The site on this Streptomyces anti-sigma-factor antagonist poses a problem of mixed chemistry. Its helices expose aromatic and aliphatic side chains right beside a cluster of glutamines, with charged residues around the rim, so an antibody Fv has to cover the greasy patches while giving partners to the polar groups it buries. All structures and binding effects described here are inferred by computation, and none has been observed experimentally.

Target sequence: MISAVPSPDDAEPPAAVPVVAEFERSGCWVVQAQGALDSDTVDPLYLAMWQAAACHDVVVLDAGAVTFGDSSFLGLLIQVHQQTRLRIAAPGTALRRLFSMAGVDAVLECHPTLEEALAAPR

Starting Fv: VH: QVQLVQSGAEVKKPGASVKVSCKASGYTFTSYTIHWVRQAPGQGLEWMGYINIKEDATSYHQNFKDRVTMTRDTSISTAYMELSRLRSDDTAVYYCARAGNGSKTGFALDIWGQGTTVTVSS VL: DIVMSQSPSSLSASVGDRVTITCKSSQSLLDPYNKKYLLAWYQQKPGKSPKLLIYWASTRESGVPDRFSGSGSGTDFTLTISSLQPEDFATYYCQQNFLFYTFGQGTKLEIK

Structure prediction before any mutation:
């Protein structure tokens, strides 16, 4: 007699934490983000990146797991860009479209991978 | 004591370039960003972009990104704005302005240069 | 792009009058870390460069007289001059810097 376990669809998915990790690597401070970043979710990332910009000459946003961004997310990026050297690592298709539509694709220093962002010359 | 002093008026023909200087004094030049804002005769203020002096990092408004270059020379505390392929509707007063500290003023433009009149006429 | 709409475009008033200038943004200007609005007000007299009056929507810049006050939240902001002085006749601009920098079109304040 085999009992079926209830489908995972019956459980609420856990809320994605916007900041997964922060660490120093190759002289850069890395902030690893995930999920949809909007006015309702961006505050922990805002705190982490503002603090990073105050303390570090090069801040790398690892955006590989970011699925969405809005004007609140863009505003954060431009504020940090005004304060310190900001690099965006691994922006997905949604973020690249956002950057193009907002006219910031030539402003933000984007790299296809975290390794390339860390290796870029100053 | 804190001031921004700009270079003198320029008269240019269409198709030429102009380079306006902005010399800072009375504060630590590398600790702030310099913004460029223009004002056509009888018109409002139009933001062109900024340069982060410490990082030599720029952000340009979409309308100017193909024609403007913002640079600086930290040894003489001077920022520059160069606008190329001038046309008659580029006739304006060009201001440099310092953005105040982000946490204190939210990057408001707290110090302004006296302005540089650029006249583009055939 | 964040659009800034200022009203009125011009206004005539007398010394001693109370005036209010409004500014509306196309989206919220709230800085989620500082819990303040990224909105500034500038005064510009003819032939002169702009001068910062108000930042964070309601904080007066050093040296700005108490008769100038800023208020508002979200998308709706006001500059109030409580008792006009002769030196207050100028053009006033609001400005957002939540995403890049955008100025309102200006409000010219003239003597009646």
């Amino acid at each position: 007699m085999i009992s079926a376990v209830p489908s995972p669809d019956d459980a609420e998915p856990p809320a994605a934490v916007p900041v997964v990790a922060e660490f120093e690597r190759s002289g850069c401070w890395v902030v690893q983000a995930q999920g949809a970043l909007d006015s309702d979710t961006v505050d922990p990332l805002y705190l982490a990146m503002w603090q990073a910009a105050a303390c570090h000459d090069v801040v790398v946003l690892d955006a590989g797991a970011v699925t969405f961004g809005d004007s609140s997310f863009l505003g954060l990026l431009i504020q940090v860009h005004q304060q310190t050297r900001l690099r965006i690592a691994a922006p997905g298709t949604a973020l690249r479209r956002l950057f193009s539509m907002a006219g910031v694709d030539a402003v933000l220093e984007c790299h296809p991978t975290l390794e390339e962002a860390l290796a870029a010359p100053r | 004591q804190v001031q921004l002093v700009q270079s003198g008026a320029e008269v240019k023909k269409p198709g030429a370039s102009v380079k306006v200087s902005c010399k800072a004094s009375g504060y630590t030049f590398t600790s702030y960003t310099i913004h460029w804002v223009r004002q056509a005769p009888g018109q409002g203020l139009e933001w062109m972009g900024y340069i982060n002096i410490k990082e030599d990092a720029t952000s340009y408004h979409q309308n100017f990104k193909d024609r403007v270059t913002m640079t600086r020379d930290t040894s003489i505390s001077t920022a520059y704005m160069e606008l190329s392929r001038l046309r008659s509707d580029d006739t304006a007063v060009y201001y440099c302005a310092r953005a105040g500290n982000g946490s204190k003023t939210g990057f408001a433009l707290d110090i302004w240069g006296q302005g540089t009149t650029v006249t583009v006429s055939s | 792009d964040i659009v800034m709409s200022q009203s009125p475009s011009s206004l005539s008033a007398s010394v001693g009058d109370r005036v209010t200038i409004t500014c509306k943004s196309s989206q919220s200007l709230l800085d989620p870390y500082n819990k303040k609005y990224l909105l500034a007000w500038y005064q510009q007299k003819p032939g002169k460069s702009p001068k910062l009056l108000i930042y964070w929507a309601s904080t007066r810049e050093s040296g700005v007289p108490d008769r100038f006050s800023g208020s508002g939240s979200g998308t709706d902001f006001t500059l109030t001059i409580s008792s006009l002085q002769p030196e207050d006749f100028a053009t006033y601009y609001c400005q957002q810097n939540f995403l890049f920098y955008t100025f309102g079109q200006g409000t010219k304040l003239e003597i009646k």

Antibody residues carry the prefix H: or L: for the heavy or light chain and are numbered sequentially along each chain, while target residues have no prefix. In the starting model, the heavy chain takes the more polar side, where H:T33, H:H35, H:Y50 and H:N52 converge on Q82, joined by L:Y101. CDR-L1 lies over Y46, L47 and W50, and CDR-L3 follows the helix from S72 to I78.

## Variant 1: H:T33H

H:T33H leaves predicted affinity essentially unchanged. The CDR-H1 threonine rests against Q82 and hydrogen bonds to it, and histidine keeps the contact while bonding to the backbone. The light chain gains contacts with I78 and Q79, but H:H35 and H:N52 lose their bonds to Q82, and H:Y50 its packing against H81. This looks like an even exchange, and the threonine stays.

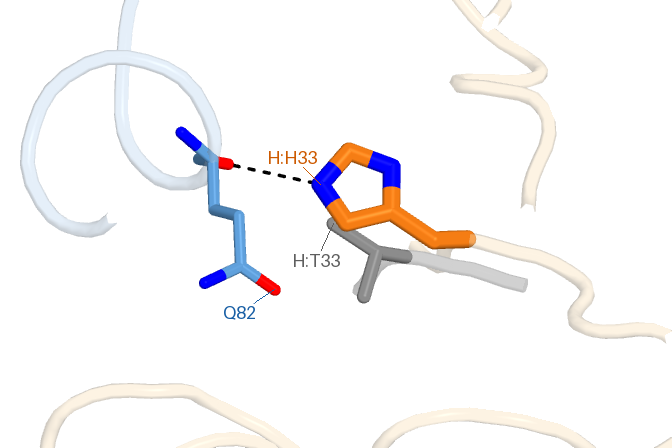
H:T33H beside Q82, with the old side chain in gray, the new one in orange and target residues in blue. Throughout, dashed lines are the polar contacts of just the one model drawn; the text follows the consensus of the predictions, so the two can differ.

## Variant 2: H:T58M + L:Y33D

The pair H:T58M + L:Y33D ranks worse than the starting design. H:T58 only grazes H81 and V107, whereas L:Y33 in CDR-L1 lies against Y46, L47 and W50. The variant cannot be placed reliably, so its new contacts are unknown. A carboxylate facing that hydrophobic patch is the likelier culprit, although the methionine may contribute.

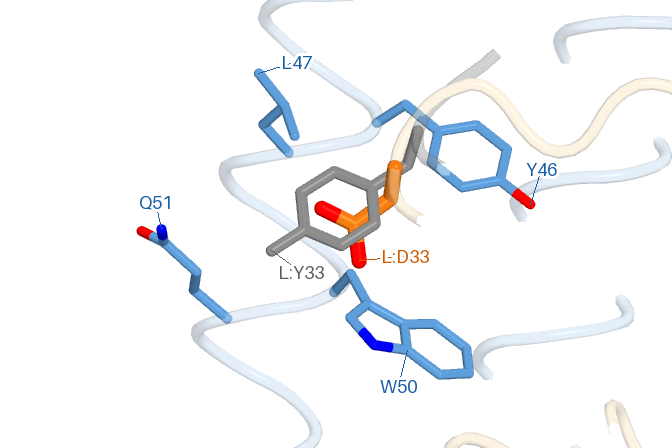
The L:Y33D replacement with Y46, L47, W50 and Q51.

## Variant 3: L:F98L

With L:F98L, predicted affinity falls sharply. The CDR-L3 phenylalanine sits against S72, and no dependable arrangement emerges for the leucine variant. Small residues such as S72 and nearby G75 leave a shallow face on a helix, which a flat ring plausibly covers better than a shorter, branched side chain.

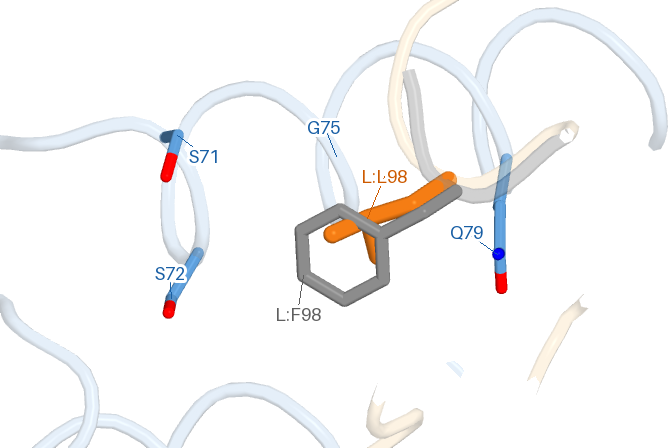
L:F98L alongside S71, S72, G75 and Q79.

## Variant 4: L:P32N

L:P32N ranks about level with the starting design. Proline at this CDR-L1 position contacts D43 and Y46, and asparagine keeps both while adding a hydrogen bond to D43. Elsewhere H:F107 reaches Q79 and L:D31 loses Y46. A bond at the rim may do little more than replace one to water, and the asparagine is not carried forward.

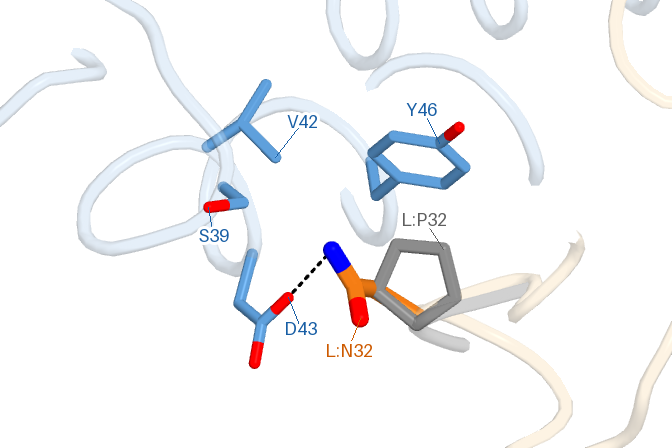
L:P32N near S39, V42, D43 and Y46.

## Variant 5: L:Y33L

The calculation disfavors L:Y33L. Leucine offers hydrophobic character where tyrosine meets Y46, L47 and W50, yet it gives no trustworthy model of the complex. Since this replacement comes alone, it suggests that the patch asks for something more particular, probably the breadth and reach of an aromatic ring.

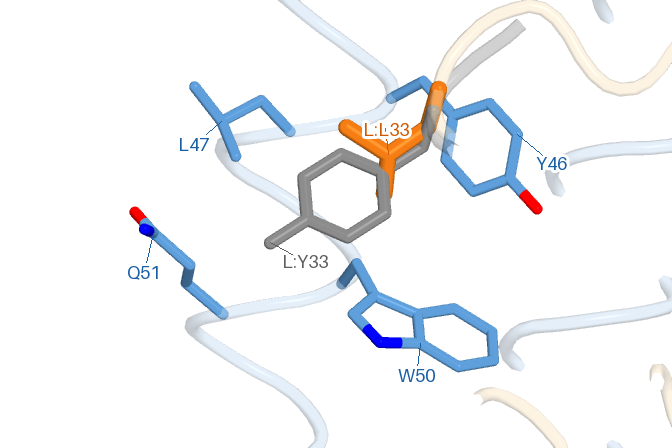
L:Y33L with Y46, L47, W50 and Q51.

## Variant 6: L:D31R

Predicted affinity decreases steeply with L:D31R. The CDR-L1 aspartate lies against Y46, and where arginine would settle is uncertain. The replacement reverses the charge and greatly lengthens the side chain, and a long cation may be hard to keep solvated between this loop and the target helices.

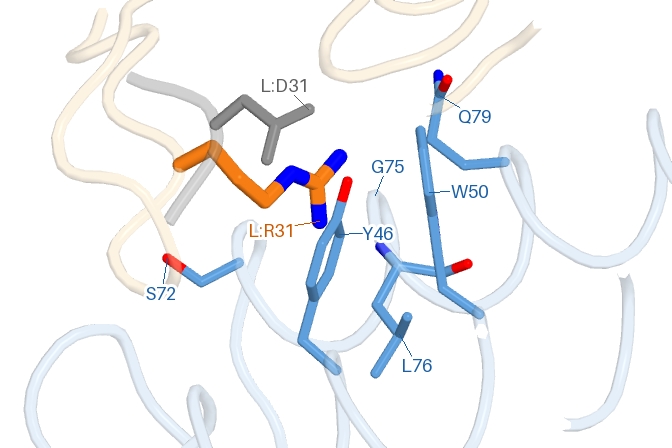
L:D31R among Y46, W50, S72, G75, L76 and Q79.

## Variant 7: H:S59R

H:S59R ranks far worse than the starting design. The small CDR-H2 serine is tucked against V107. With no reliable geometry for the variant, the explanation is an inference: arginine probably crowds this spot, and valine offers nothing to compensate its charge.

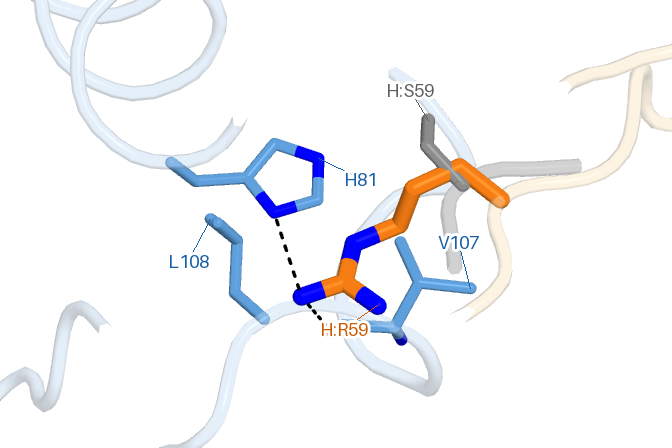
H:S59R next to H81, V107 and L108.

## Variant 8: L:D31K + L:F98Y

Together, L:D31K + L:F98Y are strongly disfavored by the calculation. The original residues contact Y46 and S72 respectively, and the new contacts cannot be assigned with confidence. Lysine repeats the positive charge of L:D31R, while tyrosine keeps the ring but adds a hydroxyl that needs room and a partner. Either or both could be responsible.

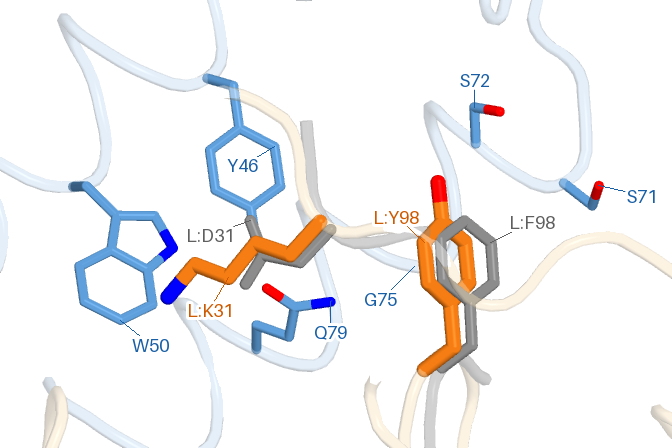
L:D31K + L:F98Y laid onto the earlier design's pose, with Y46, W50, S71, S72, G75 and Q79.

## Variant 9: H:S59R + H:A99S

For H:S59R + H:A99S, predicted affinity falls a long way. H:S59 normally meets V107, and H:A99 at the base of CDR-H3 only brushes Q82. The variant has no well-defined binding mode. Arginine alone already produces a large predicted loss, and the added serine evidently does not rescue it.

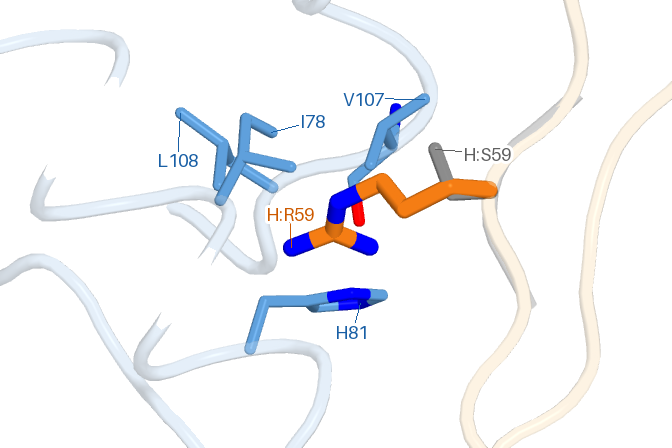
H:S59R laid onto the earlier design's pose, with I78, H81, V107 and L108.

## Variant 10: L:L99Y

The modelled interface deteriorates greatly with L:L99Y. This CDR-L3 leucine fits against L74 and G75, where the missing side chain of glycine allows a close approach to the helix. The tyrosine variant cannot be positioned with confidence, but a long, rigid ring with a polar tip probably suits that snug space poorly.

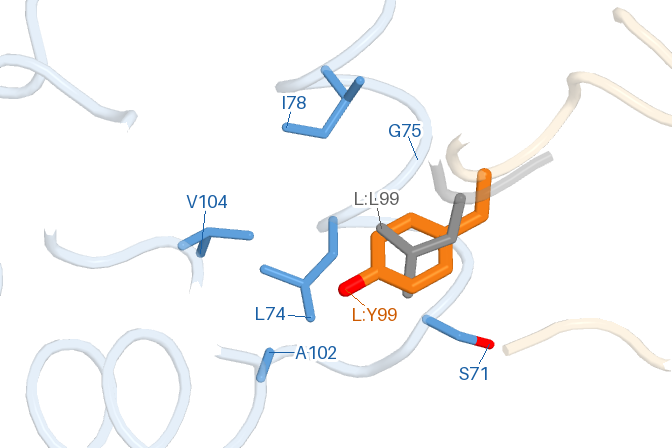
L:L99Y among S71, L74, G75, I78, A102 and V104.

## Variant 11: H:A57L

Predicted affinity rises with H:A57L. Alanine in CDR-H2 scarcely reaches H81, whereas leucine makes proper contact with it. Nearby H:E55 gains a salt bridge to R85, although L:D31 loses its contact with Y46. The larger aliphatic group seems to fill spare room at the edge of the interface and may help position the ion pair. This becomes the best design so far, and H:A57L is carried forward.

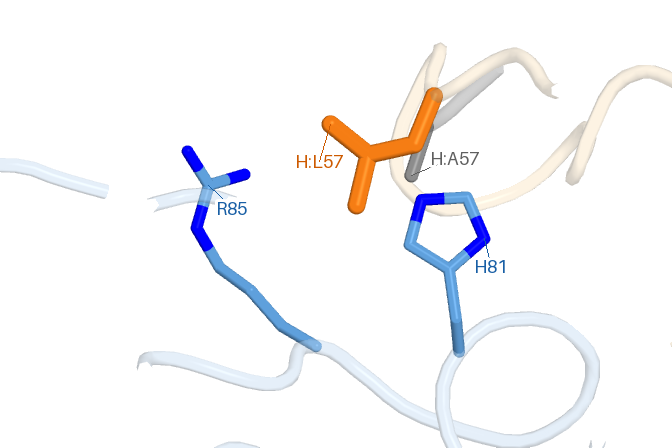
H:A57L beside H81 and R85.

## Variant 12: L:Q27N

L:Q27N makes no appreciable difference to the ranking against the best design so far. Both amides hydrogen bond to S71 from CDR-L1, so this contact appears to tolerate a shorter side chain. Across the interface, H:E55 loses its salt bridge to R122 without an evident net cost. The glutamine is retained.

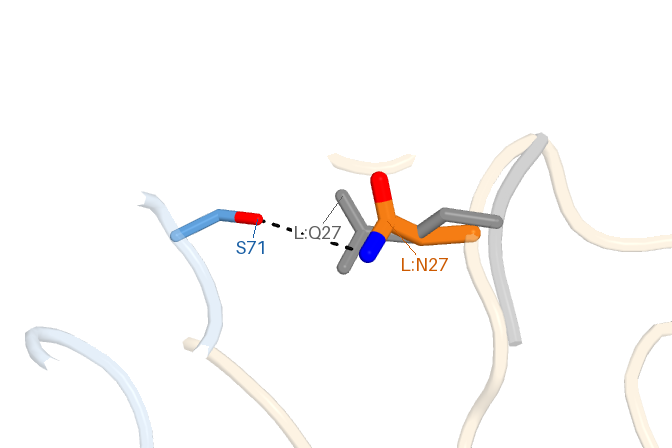
L:Q27N next to S71.

## Variant 13: L:Y33I + L:L99M

The combination L:Y33I + L:L99M ranks far worse than the best design so far. In that design L:Y33 contacts L47, W50 and Q51, and L:L99 contacts L74 and G75, but the variant's model is too uncertain to compare. Losing the ring fits the earlier results at L:Y33, and flexible methionine may fit the helix less well than leucine. Their effects cannot be separated.

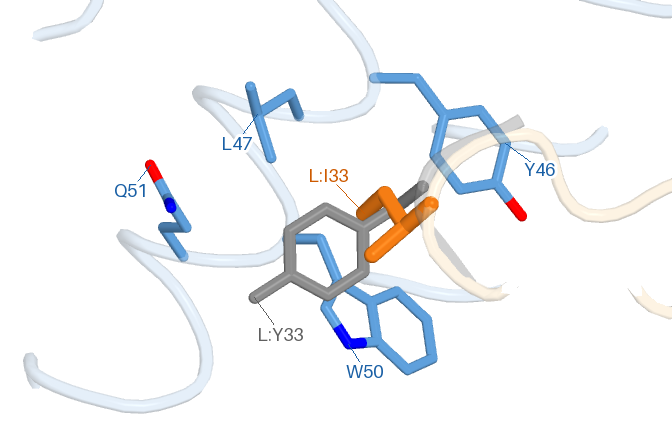
The L:Y33I replacement with Y46, L47, W50 and Q51.

## Variant 14: H:S103W

With H:S103W, predicted affinity decreases. The CDR-H3 serine makes only glancing contact with W50, while tryptophan lies against both W50 and A54. The contacts therefore do not explain the loss. Accommodating the bulky indole might strain the loop, but that is conjecture.

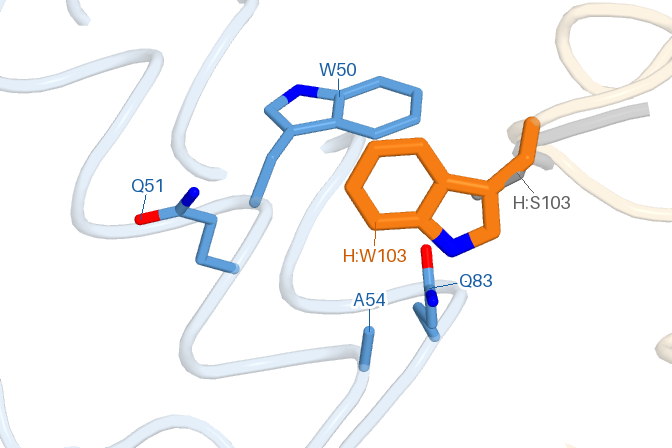
H:S103W near W50, Q51, A54 and Q83.

## Variant 15: H:S103P

The calculation favors H:S103P. Proline turns the serine's marginal touch on W50 into real packing. H:F107 also gains contact with Q79, L:F98 with G75 and L:L99 with I78, while H:T33 gives up its hydrogen bond to Q82. Proline rings sit well against aromatic faces and restrict the backbone, and since tryptophan also reaches W50, compactness or loop shape is probably what matters. H:S103P joins H:A57L in the best design so far.

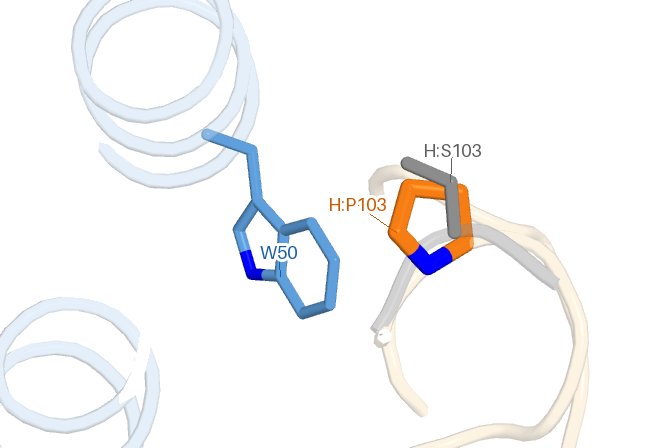
H:S103P beside W50.

## Variant 16: L:D31F + L:Y101F

The modelled interface improves with L:D31F + L:Y101F. At this stage L:D31 contacts W50, and phenylalanine spreads across Y46, W50 and Q79. In CDR-L3, removing the hydroxyl of L:Y101 removes its hydrogen bond to Q82 and leaves only a faint contact. H:T33 and H:Y50 gain bonds to the Q82 backbone, and the backbone of H:G102 gains one to Q83. Packing is lost between H:F107 and Q83, L:L38 and Q79, and L:F98 and Y46.

A neutral ring beside the target's aromatics is an attractive explanation, and it is compatible with the poor ranking of variants carrying arginine or lysine there. Neither replacement is tested alone, however, so the credit belongs to the pair, and both are kept.

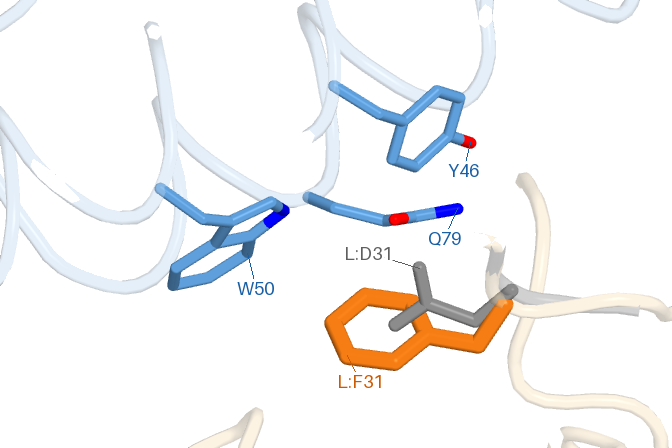
The L:D31F replacement with Y46, W50 and Q79.

## What this target asks of a binder

The best design overall carries H:A57L + H:S103P + L:D31F + L:Y101F. It ranks far better than the start, and its interface is predicted with moderate confidence.

Final Fv: VH: QVQLVQSGAEVKKPGASVKVSCKASGYTFTSYTIHWVRQAPGQGLEWMGYINIKEDLTSYHQNFKDRVTMTRDTSISTAYMELSRLRSDDTAVYYCARAGNGPKTGFALDIWGQGTTVTVSS VL: DIVMSQSPSSLSASVGDRVTITCKSSQSLLFPYNKKYLLAWYQQKPGKSPKLLIYWASTRESGVPDRFSGSGSGTDFTLTISSLQPEDFATYYCQQNFLFFTFGQGTKLEIK

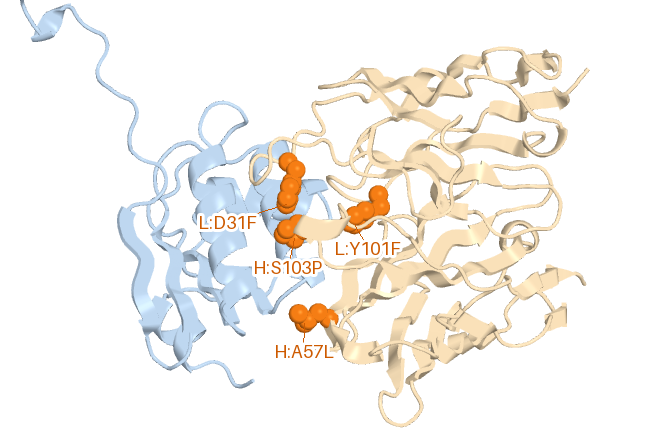
The whole final complex, with the target in pale blue, the binder in pale orange and the side chains that differ from the start as orange spheres.

Around Y46, L47 and W50, the predictions favor rings: aromatic ones at L:Y33 and, on the evidence of a paired replacement, L:F31, with compact H:P103 against W50. Along the helix from S72 to I78 they favor a close match of shape, with phenylalanine at L:F98 and leucine at L:L99. In CDR-H2 they favor a small residue at H:S59 against V107 and a larger aliphatic one at H:L57, which first meets H81 and rests against R85 in the final model.

The modelled polar core centers on Q82, held by H:T33, H:H35, H:Y50 and H:N52, with salt bridges from H:K54 to D57 and H:E55 to R85 at its edge. Of these positions only H:T33 is varied, so the case for keeping hydrogen-bonding and complementary charged side chains there rests mainly on the structures.

The calculation disfavors long cations at light-chain position 31 and at H:S59, loss of the ring at L:Y33 or L:F98, and bulky aromatics at L:L99 or heavy-chain position 103. An extra hydrogen bond at the rim makes little difference. What the predictions favor is nonpolar surface sized to the available space, with Q82 still supplied with polar partners.